Antibody Fv variants against a bacterial DUF86 domain-containing protein

Target sequence: MQLEEKTLLHDVLIAAERIKSFTHGKDFPTYQIDDMLRAAVERQLEIIGEALNQLSRTNPDLAGRITEYQRIIAFRNILIHGYAQVDNRLVWSVVNDKLPILLVEVRRLLEE

Starting Fv: VH: QVQLVQSGAEVKKPGSSVKVSCKASGYGFLRFPYEWVRQAPGQGLEWMGIIFPIFDITDYNQRFKGRVTITADESTSTAYMELSSLRSEDTAVYYCARGTPEVPNIIVLWGQGTLVTVSS VL: DIVMTQTPLSLSVTPGQPASISCRSSQSLVHGNVDKFLHWYLQKPGQSPQLLIYEVSKRFSGVPDRFSGSGSGTDFTLKISRVEAEDVGVYYCMQTFQEPLTFGQGTKLEIK

Computed backbone of the complex, before any changes:
């Protein structure tokens, strides 16, 4: 694994861990009313998508080892071009249903 | 202008399945969830479930006990709701619905509805 | 499930007169001090539902200012200051506090 690729995966890991920390112990009603929390989570998801986008250009085989990586990149595009238009239930579902998978996969790739 | 155009009315026998389509015109199919709501004749509105097409994330009203399946096809900008093991009490108008950029977290846009009649 | 109870179930109103519809939830829809999980819809005869009021009191675009919403916690009210012929139909409250989303049983408004 090239140094740049390892750095991109590490950026994904850090951003995903921040989301986990930010949302720890919170429920959806709390998420929905906290503008600062939503902005922070969305920003970290944008960082994840950007890092995976760069990884997919330089090493598509490595990016392909991340479950739904193309959807994660597409999600970043939704976040940056329509922040006020993003459904909070979507973001919350991504955090709870998809983020744990991403964390496991990225940690595994970084240990190889 | 975004519109939700649903498939036509259906007549079904008890025990069969129905699959209703909901085609979204315009852009942004992946930006919004699609929700399904039904209304029995002369009755109120009942939420059935939701899909987020970008990740195929679904959630269902447990009242339907695994009889409902909601799917999406990005290539055709179409959401689907399939209800299996139909009973006479499933006779209803089935609506698809979603939010808008102005009000994204709340149902705003509704399809025209699809009448499903379940009879022997 | 959160049960939404509307009263009255039917209204007959002379044009130009006010109308008031109550909606009560089986549990509080407030989180913290935030009250935004109750919405109102109108279903005109032969039509799909349409949004009137969202987040308790916000009028949706194009909704006349004779419609107003208020309430908190478990008790919510839709008011029409002067009923017009175009206001006939069935009014529903709906909560987005938790899944499943639930509607009130409806209030049919008719013109005398």
């Amino acid at each position: 694994m090239q140094l740049e690729e390892k750095t991109l995966l590490h950026d994904v890991l850090i951003a995903a861990e921040r989301i986990k920390s930010f949302t720890h112990g919170k429920d959806f009603p709390t998420y929905q009313i906290d503008d600062m929390l939503r902005a922070a989570v969305e920003r970290q998801l944008e960082i994840i998508g950007e890092a995976l986008n760069q990884l997919s250009r330089t090493n598509p085989d490595l990016a392909g080892r991340i479950t739904e990586y193309q959807r994660i990149i597409a999600f970043r595009n939704i976040l940056i071009h329509g922040y006020a238009q993003v459904d909070n239930r979507l973001v919350w579902s991504v955090v709870n249903d998809k983020l744990p998978i991403l964390l496991v996969e990225v940690r595994r790739l970084l240990e190889e | 202008q975004v519109q939700l155009v649903q498939s036509g009315a259906e007549v079904k026998k008890p025990g069969s399945s129905v699959k209703v389509s909901c085609k979204a015109s315009g852009y942004g199919f992946l930006r919004f969830p699609y929700e399904w709501v039904r209304q029995a004749p002369g009755q109120g509105l009942e939420w059935m479930g939701i899909i987020f097409p970008i990740f195929d994330i679904t959630d269902y009203n447990q009242r339907f006990k695994g009889r409902v399946t909601i799917t999406a096809d990005e290539s055709t900008s179409t959401a689907y709701m399939e209800l299996s093991s139909l009973r006479s009490e499933d006779t209803a108008v089935y609506y698809c619905a979603r939010g808008t950029p102005e009000v994204p977290n709340i149902i705003v846009l509704w399809g025209q509805g699809t009448l499903v009649t379940v009879s022997s | 499930d959160i049960v939404m109870t509307q009263t009255p179930l039917s209204l007959s109103v002379t044009p130009g007169q006010p109308a008031s519809i109550s909606c009560r939830s089986s549990q509080s829809l407030v989180h913290g001090n935030v009250d935004k999980f109750l919405h109102w819809y109108l279903q005109k005869p032969g039509q799909s539902p349409q949004l009137l009021i969202y987040e308790v009191s916000k009028r949706f675009s194009g909704v006349p200012d004779r419609f107003s919403g208020s309430g908190s916690g478990t008790d919510f009210t839709l008011k029409i200051s002067r009923v017009e012929a175009e206001d006939v139909g069935v009014y529903y409250c709906m909560q987005t506090f938790q899944e499943p989303l639930t509607f009130g049983q409806g209030t049919k408004l008719e013109i005398k």

The site on this DUF86 protein is largely helical. The heavy chain covers a hydrophobic patch formed by target Phe75, Ile78, Leu90 and Val94, along with the charged Arg71, Asp87, Arg89 and Lys98. The light chain meets target Pro29, Thr30, Gln32 and Ile33. Residues are numbered sequentially along each chain, not by an antibody scheme.

All structures and binding effects described here are computed, and none is measured. Each round mutates the running best, initially the starting Fv, and is compared with it.

Round 1. What does heavy-chain Ile57Val do in CDR-H2? Result: It gives a predicted loss and is dropped. Ile57 rests against target Ser93 and Lys98, whereas valine, one carbon smaller, only grazes them. Heavy-chain Ile54 also loses target Ala74. The position seems to need the reach of isoleucine.

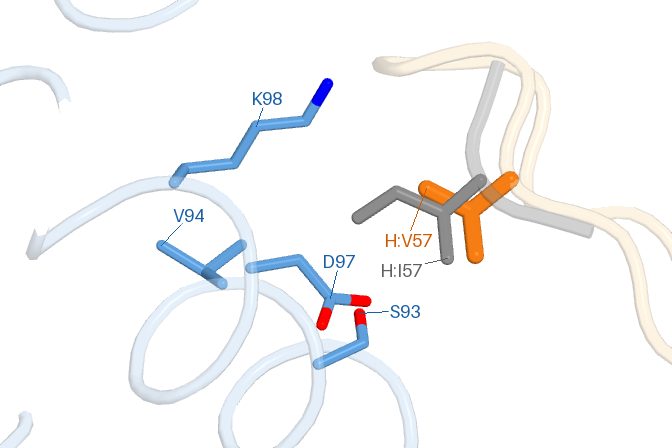
Heavy-chain Ile57Val, with the old side chain in gray, the new one in orange, and target Ser93, Val94, Asp97 and Lys98 in blue. Dashes in these pictures mark polar contacts in a single prediction; the text goes by what most predictions agree on, which may be fewer bonds.

Round 2. How does heavy-chain Phe55Gln fare in the same loop? Result: It is expected to reduce affinity sharply, so phenylalanine stays. The ring lies among target Arg71, Ile72, Phe75, Val94 and Lys98. Glutamine touches target Leu90 and Val94 and hydrogen-bonds to the Arg71 backbone, but gives up Ile72 and Phe75. The salt bridge from heavy-chain Glu74 to target Arg71 also disappears. Although the loop gains backbone hydrogen bonds, these apparently cannot replace broad aromatic packing.

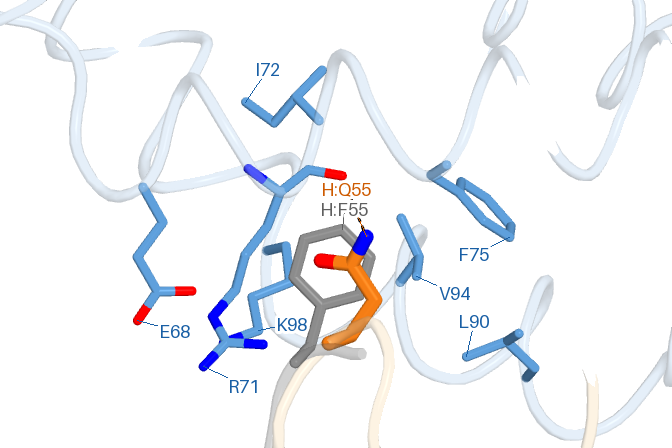
Heavy-chain Phe55Gln among target Arg71, Ile72, Phe75, Leu90, Val94 and Lys98.

Round 3. What follows from heavy-chain Asn105Asp + light-chain Phe37Tyr, in CDR-H3 and CDR-L1? Result: The pair is predicted to destabilize the complex and is not kept. Asn105 contacts target Asp87 and Asn88 and hydrogen-bonds to the Asn88 backbone. Aspartate loses this hold, perhaps because it lacks the amide donor and brings negative charge near Asp87. Tyr37 only brushes target Gln32 and Ile33, where phenylalanine sits closely. Either mutation, or both, could be responsible.

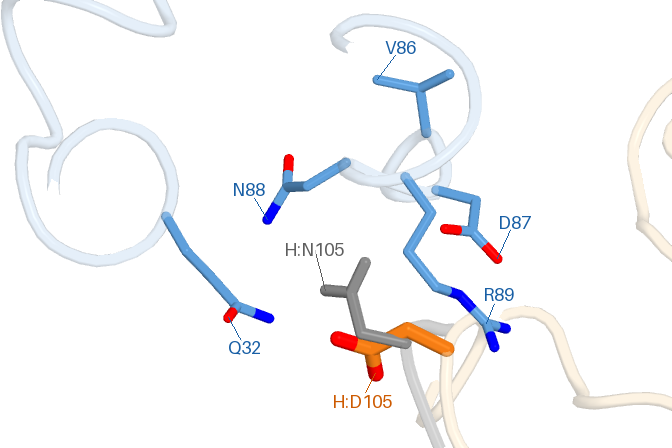
Heavy-chain Asn105Asp near target Gln32, Asp87, Asn88 and Arg89.

Round 4. What is the effect of light-chain Phe97Tyr in CDR-L3? Result: It is predicted to be tolerated, with no clear change, and the running best stands. Both rings only skim target Pro29, and the added hydroxyl finds no partner on the target.

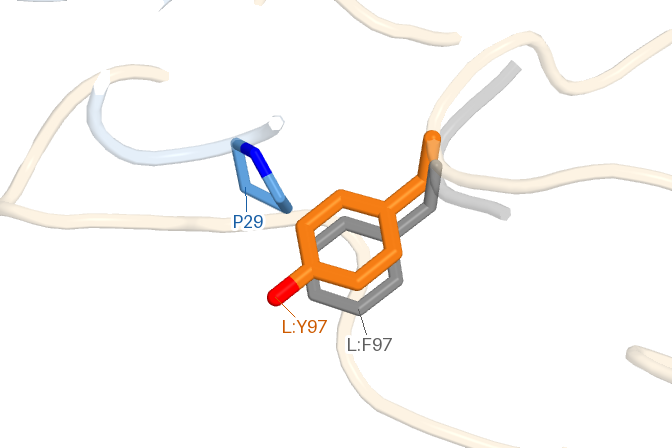
Light-chain Phe97Tyr beside target Pro29.

Round 5. And light-chain Phe97Thr? Result: Predicted binding is about the same, so Phe97 remains. Threonine has similarly faint contact with target Pro29, suggesting that the ring contributes little in this design. Light-chain His31 gains a hydrogen bond to target Asp27, and light-chain Lys36 is no longer near the like-charged target Arg38, without net benefit.

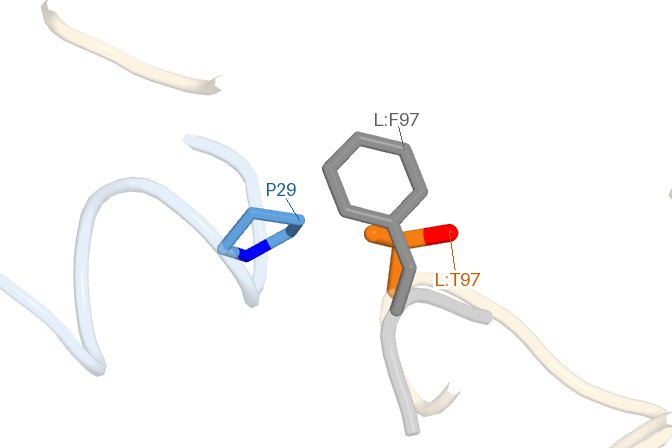
Light-chain Phe97Thr beside target Pro29.

Round 6. How does heavy-chain Phe52Val + light-chain Asn33Gly fare, in CDR-H2 and CDR-L1? Result: The pair brings a predicted gain and becomes the running best. Phe52 contacts target Arg89 and Leu90, while valine keeps only Leu90. Around it, heavy-chain Pro33, Ile50 and Phe55 pick up target Leu90, Arg89 and Glu68, respectively, though heavy-chain Ile54 loses Leu90. The smaller side chain may let its neighbours settle closer. Light-chain position 33 has no lasting target contact either way, but glycine could alter its loop, so the credit cannot be assigned.

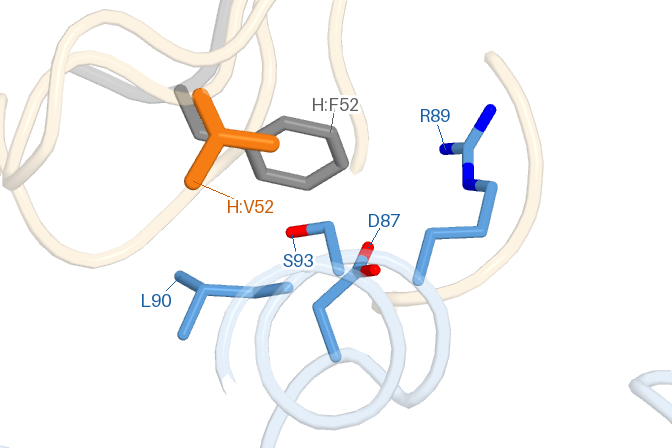
Heavy-chain Phe52Val with target Asp87, Arg89, Leu90 and Ser93.

Round 7. What does heavy-chain Asn105Phe do in CDR-H3? Result: The variant is less likely to bind, by the model, and is set aside. Close contact with target Asp87 and Asn88, including the hydrogen bond to the Asn88 backbone, gives way to scattered glancing contacts. Heavy-chain Ile50 also loses target Arg89. Together with round 3, this suggests that a small neutral amide suits this polar stretch.

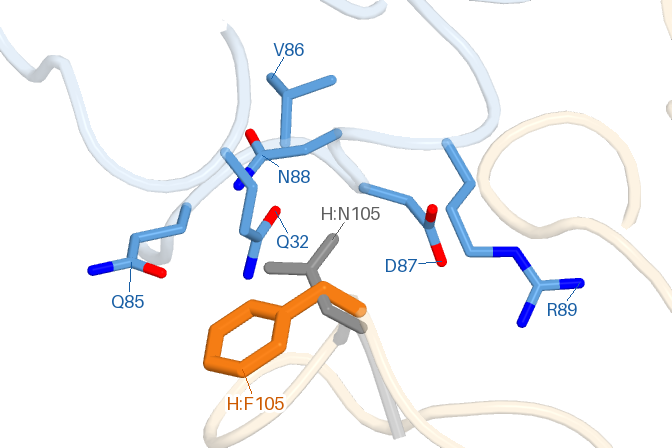
Heavy-chain Asn105Phe near target Gln32, Gln85, Asp87, Asn88 and Arg89.

Round 8. What happens with heavy-chain Leu30Ile + Pro33Ser in CDR-H1? Result: A large predicted loss follows, and neither mutation is kept. Ile30 presses on target Ile78, which leucine hardly reaches. Ser33 trades proline's packing against target Asp87 and Leu90 for hydrogen bonds to Asp87, and heavy-chain Ile57 loses target Val94. Losing proline's rigidity and nonpolar surface is a plausible cause, but neither mutation is tested alone.

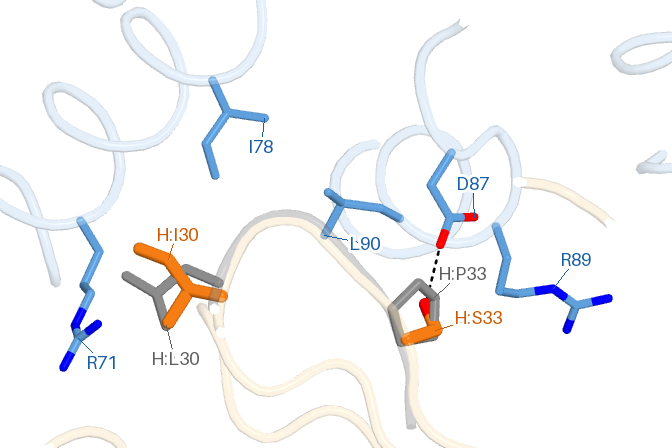
Heavy-chain Leu30Ile + Pro33Ser with target Arg71, Ile78, Asp87, Arg89 and Leu90.

Round 9. How does light-chain Gly32Leu fare in CDR-L1? Result: Expected affinity is essentially unchanged, and glycine stays. Leucine lies against target Ile33, which glycine scarcely meets. Light-chain Val34 and Phe37 already contact that residue, so further cover may add little.

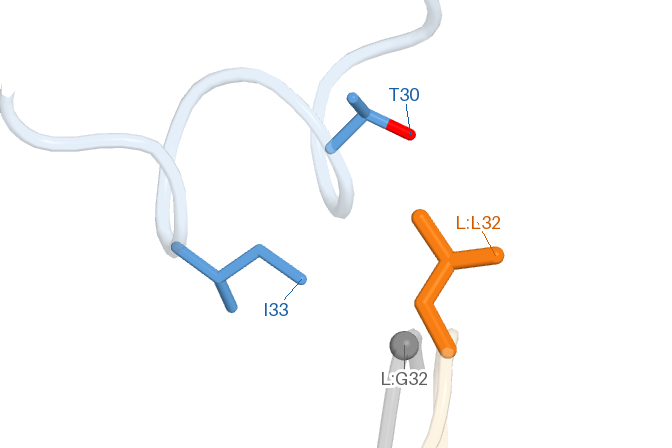
Light-chain Gly32Leu beside target Thr30 and Ile33.

Round 10. What is the effect of heavy-chain Ile54Asp in CDR-H2? Result: It is predicted to be severely damaging and is rejected. Isoleucine covers target Ala74 and Phe75, whereas aspartate offers only a hydrogen bond from its backbone to target Arg71. Heavy-chain Ile57 also loses target Val94. A carboxylate is costly to remove from water and probably fits this nonpolar surface poorly, even with an arginine nearby.

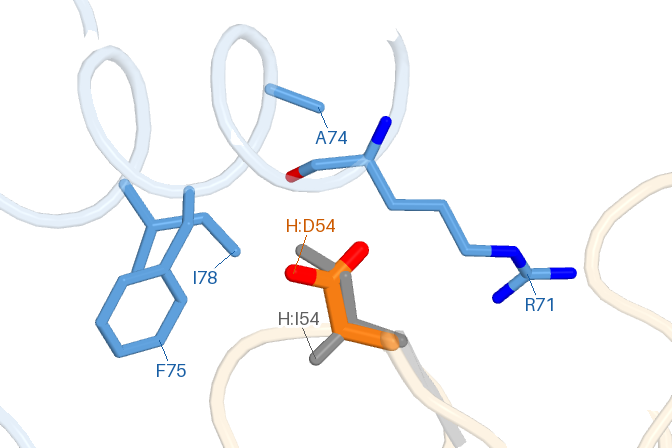
Heavy-chain Ile54Asp with target Arg71, Ala74, Phe75 and Ile78.

Round 11. What does light-chain Phe97Tyr do with the round 6 mutations in place? Result: It is now expected to enhance affinity and joins the running best. In this background either ring sits firmly on target Pro29. With tyrosine, light-chain Lys36 gains a hydrogen bond to the target Gln32 backbone and contact with Ile33. The hydroxyl itself forms no bond to the target, so the benefit may be indirect. The contrast with round 4 suggests that it depends on how the surrounding interface sits.

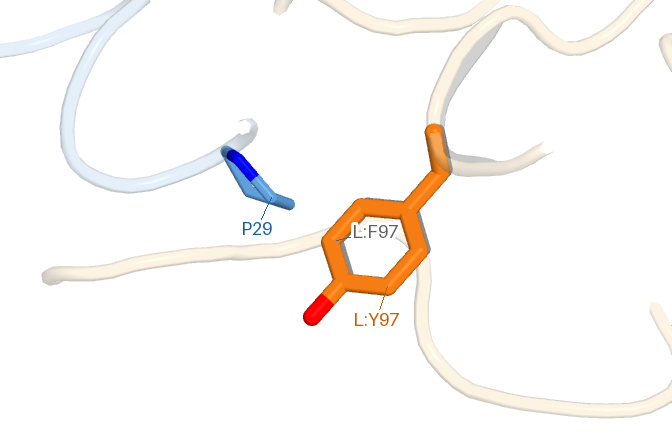
Light-chain Phe97Tyr with target Pro29.

Round 12. What follows from light-chain Phe37Ser in CDR-L1? Result: It is predicted to destabilize the complex greatly, so Phe37 is retained. The ring spans target Pro29, Gln32 and Ile33, while serine holds none of them. Light-chain Lys36 loses its contacts with target Gln32 and Ile33, and heavy-chain Ile50 loses target Arg89. The ring's bulk probably supports neighbouring contacts as well as its own.

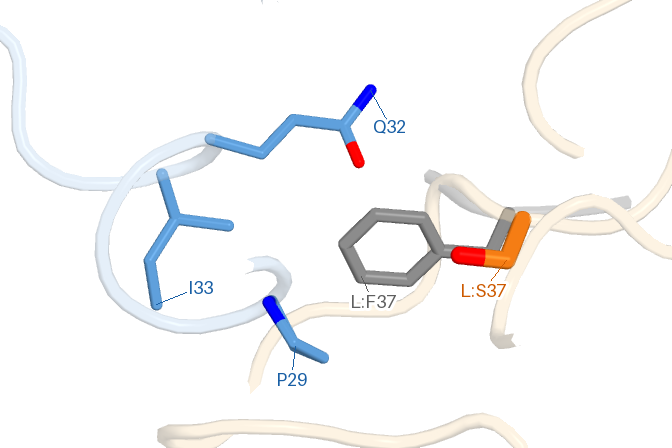
Light-chain Phe37Ser with target Pro29, Gln32 and Ile33.

Round 13. How does heavy-chain Arg31His fare in CDR-H1? Result: The mutation is predicted to be neutral and is not carried forward. Histidine keeps arginine's packing against target Ile78 but loses the hydrogen bond to its backbone. Heavy-chain Ile54 exchanges target Ala74 for Ile78. That hydrogen bond appears dispensable here.

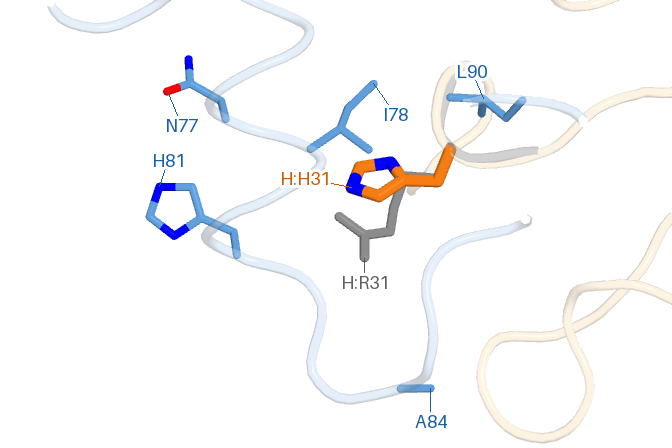
Heavy-chain Arg31His near target Asn77, Ile78 and His81.

Round 14. What does light-chain Pro100Gln do in CDR-L3? Result: It is predicted to be advantageous and becomes the running best. Neither residue makes persistent contact with the target. However, the backbones of light-chain Thr96 and Tyr97 gain hydrogen bonds to target Gln32, so replacing proline may free the loop to reposition. Heavy-chain Ile54 shifts from target Ala74 to Ile78, while light-chain Lys36 and Phe37 lose target Ile33 and Pro29, respectively.

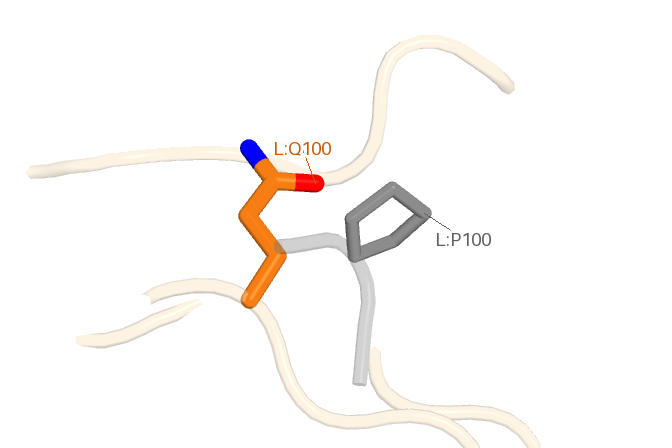
Light-chain Pro100Gln, with no target residue near enough to be drawn.

The best design overall carries heavy-chain Phe52Val and light-chain Asn33Gly + Phe97Tyr + Pro100Gln. By the model it is far more likely to bind than the starting Fv, and its interface is predicted with confidence.

Final Fv: VH: QVQLVQSGAEVKKPGSSVKVSCKASGYGFLRFPYEWVRQAPGQGLEWMGIIVPIFDITDYNQRFKGRVTITADESTSTAYMELSSLRSEDTAVYYCARGTPEVPNIIVLWGQGTLVTVSS VL: DIVMTQTPLSLSVTPGQPASISCRSSQSLVHGGVDKFLHWYLQKPGQSPQLLIYEVSKRFSGVPDRFSGSGSGTDFTLKISRVEAEDVGVYYCMQTYQEQLTFGQGTKLEIK

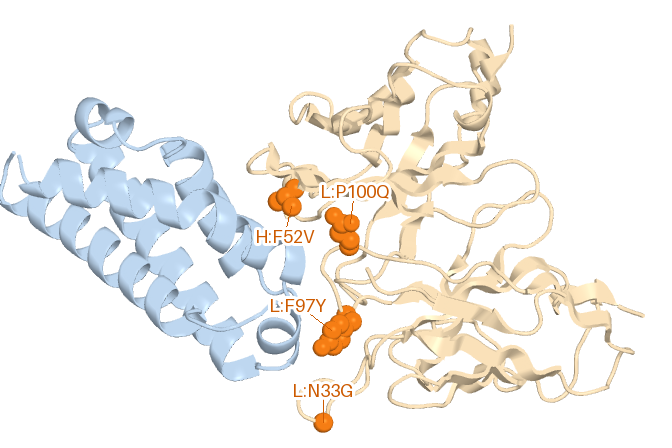
The final complex, with the target in pale blue, the binder in pale orange, and side chains that differ from the start as orange spheres.

The predictions favor a binder that covers the target's hydrophobic patch with nonpolar CDR-H2 side chains: an aromatic ring at heavy-chain 55 and isoleucines at 54 and 57. Beside target Leu90 they favor valine at heavy-chain 52 and proline at heavy-chain 33, though both preferences rest on paired mutations. At the polar edge, heavy-chain Asn105 supplies a neutral amide to the target Asn88 backbone. Heavy-chain Glu35 and Glu74 form modelled salt bridges with target Arg89 and Arg71, but their importance is untested.

Around target Pro29, Gln32 and Ile33, the predictions favor phenylalanine at light-chain 37 and, depending on the background, tyrosine at light-chain 97. They also favor glutamine over proline at light-chain 100, with the CDR-L3 backbone reaching target Gln32. They disfavor polar or charged residues at heavy-chain 54 and 55, a shorter side chain at heavy-chain 57, a bulky ring at heavy-chain 105, and removal of the ring at light-chain 37. In these variants, new hydrogen bonds do not make up for lost hydrophobic packing at the central patch.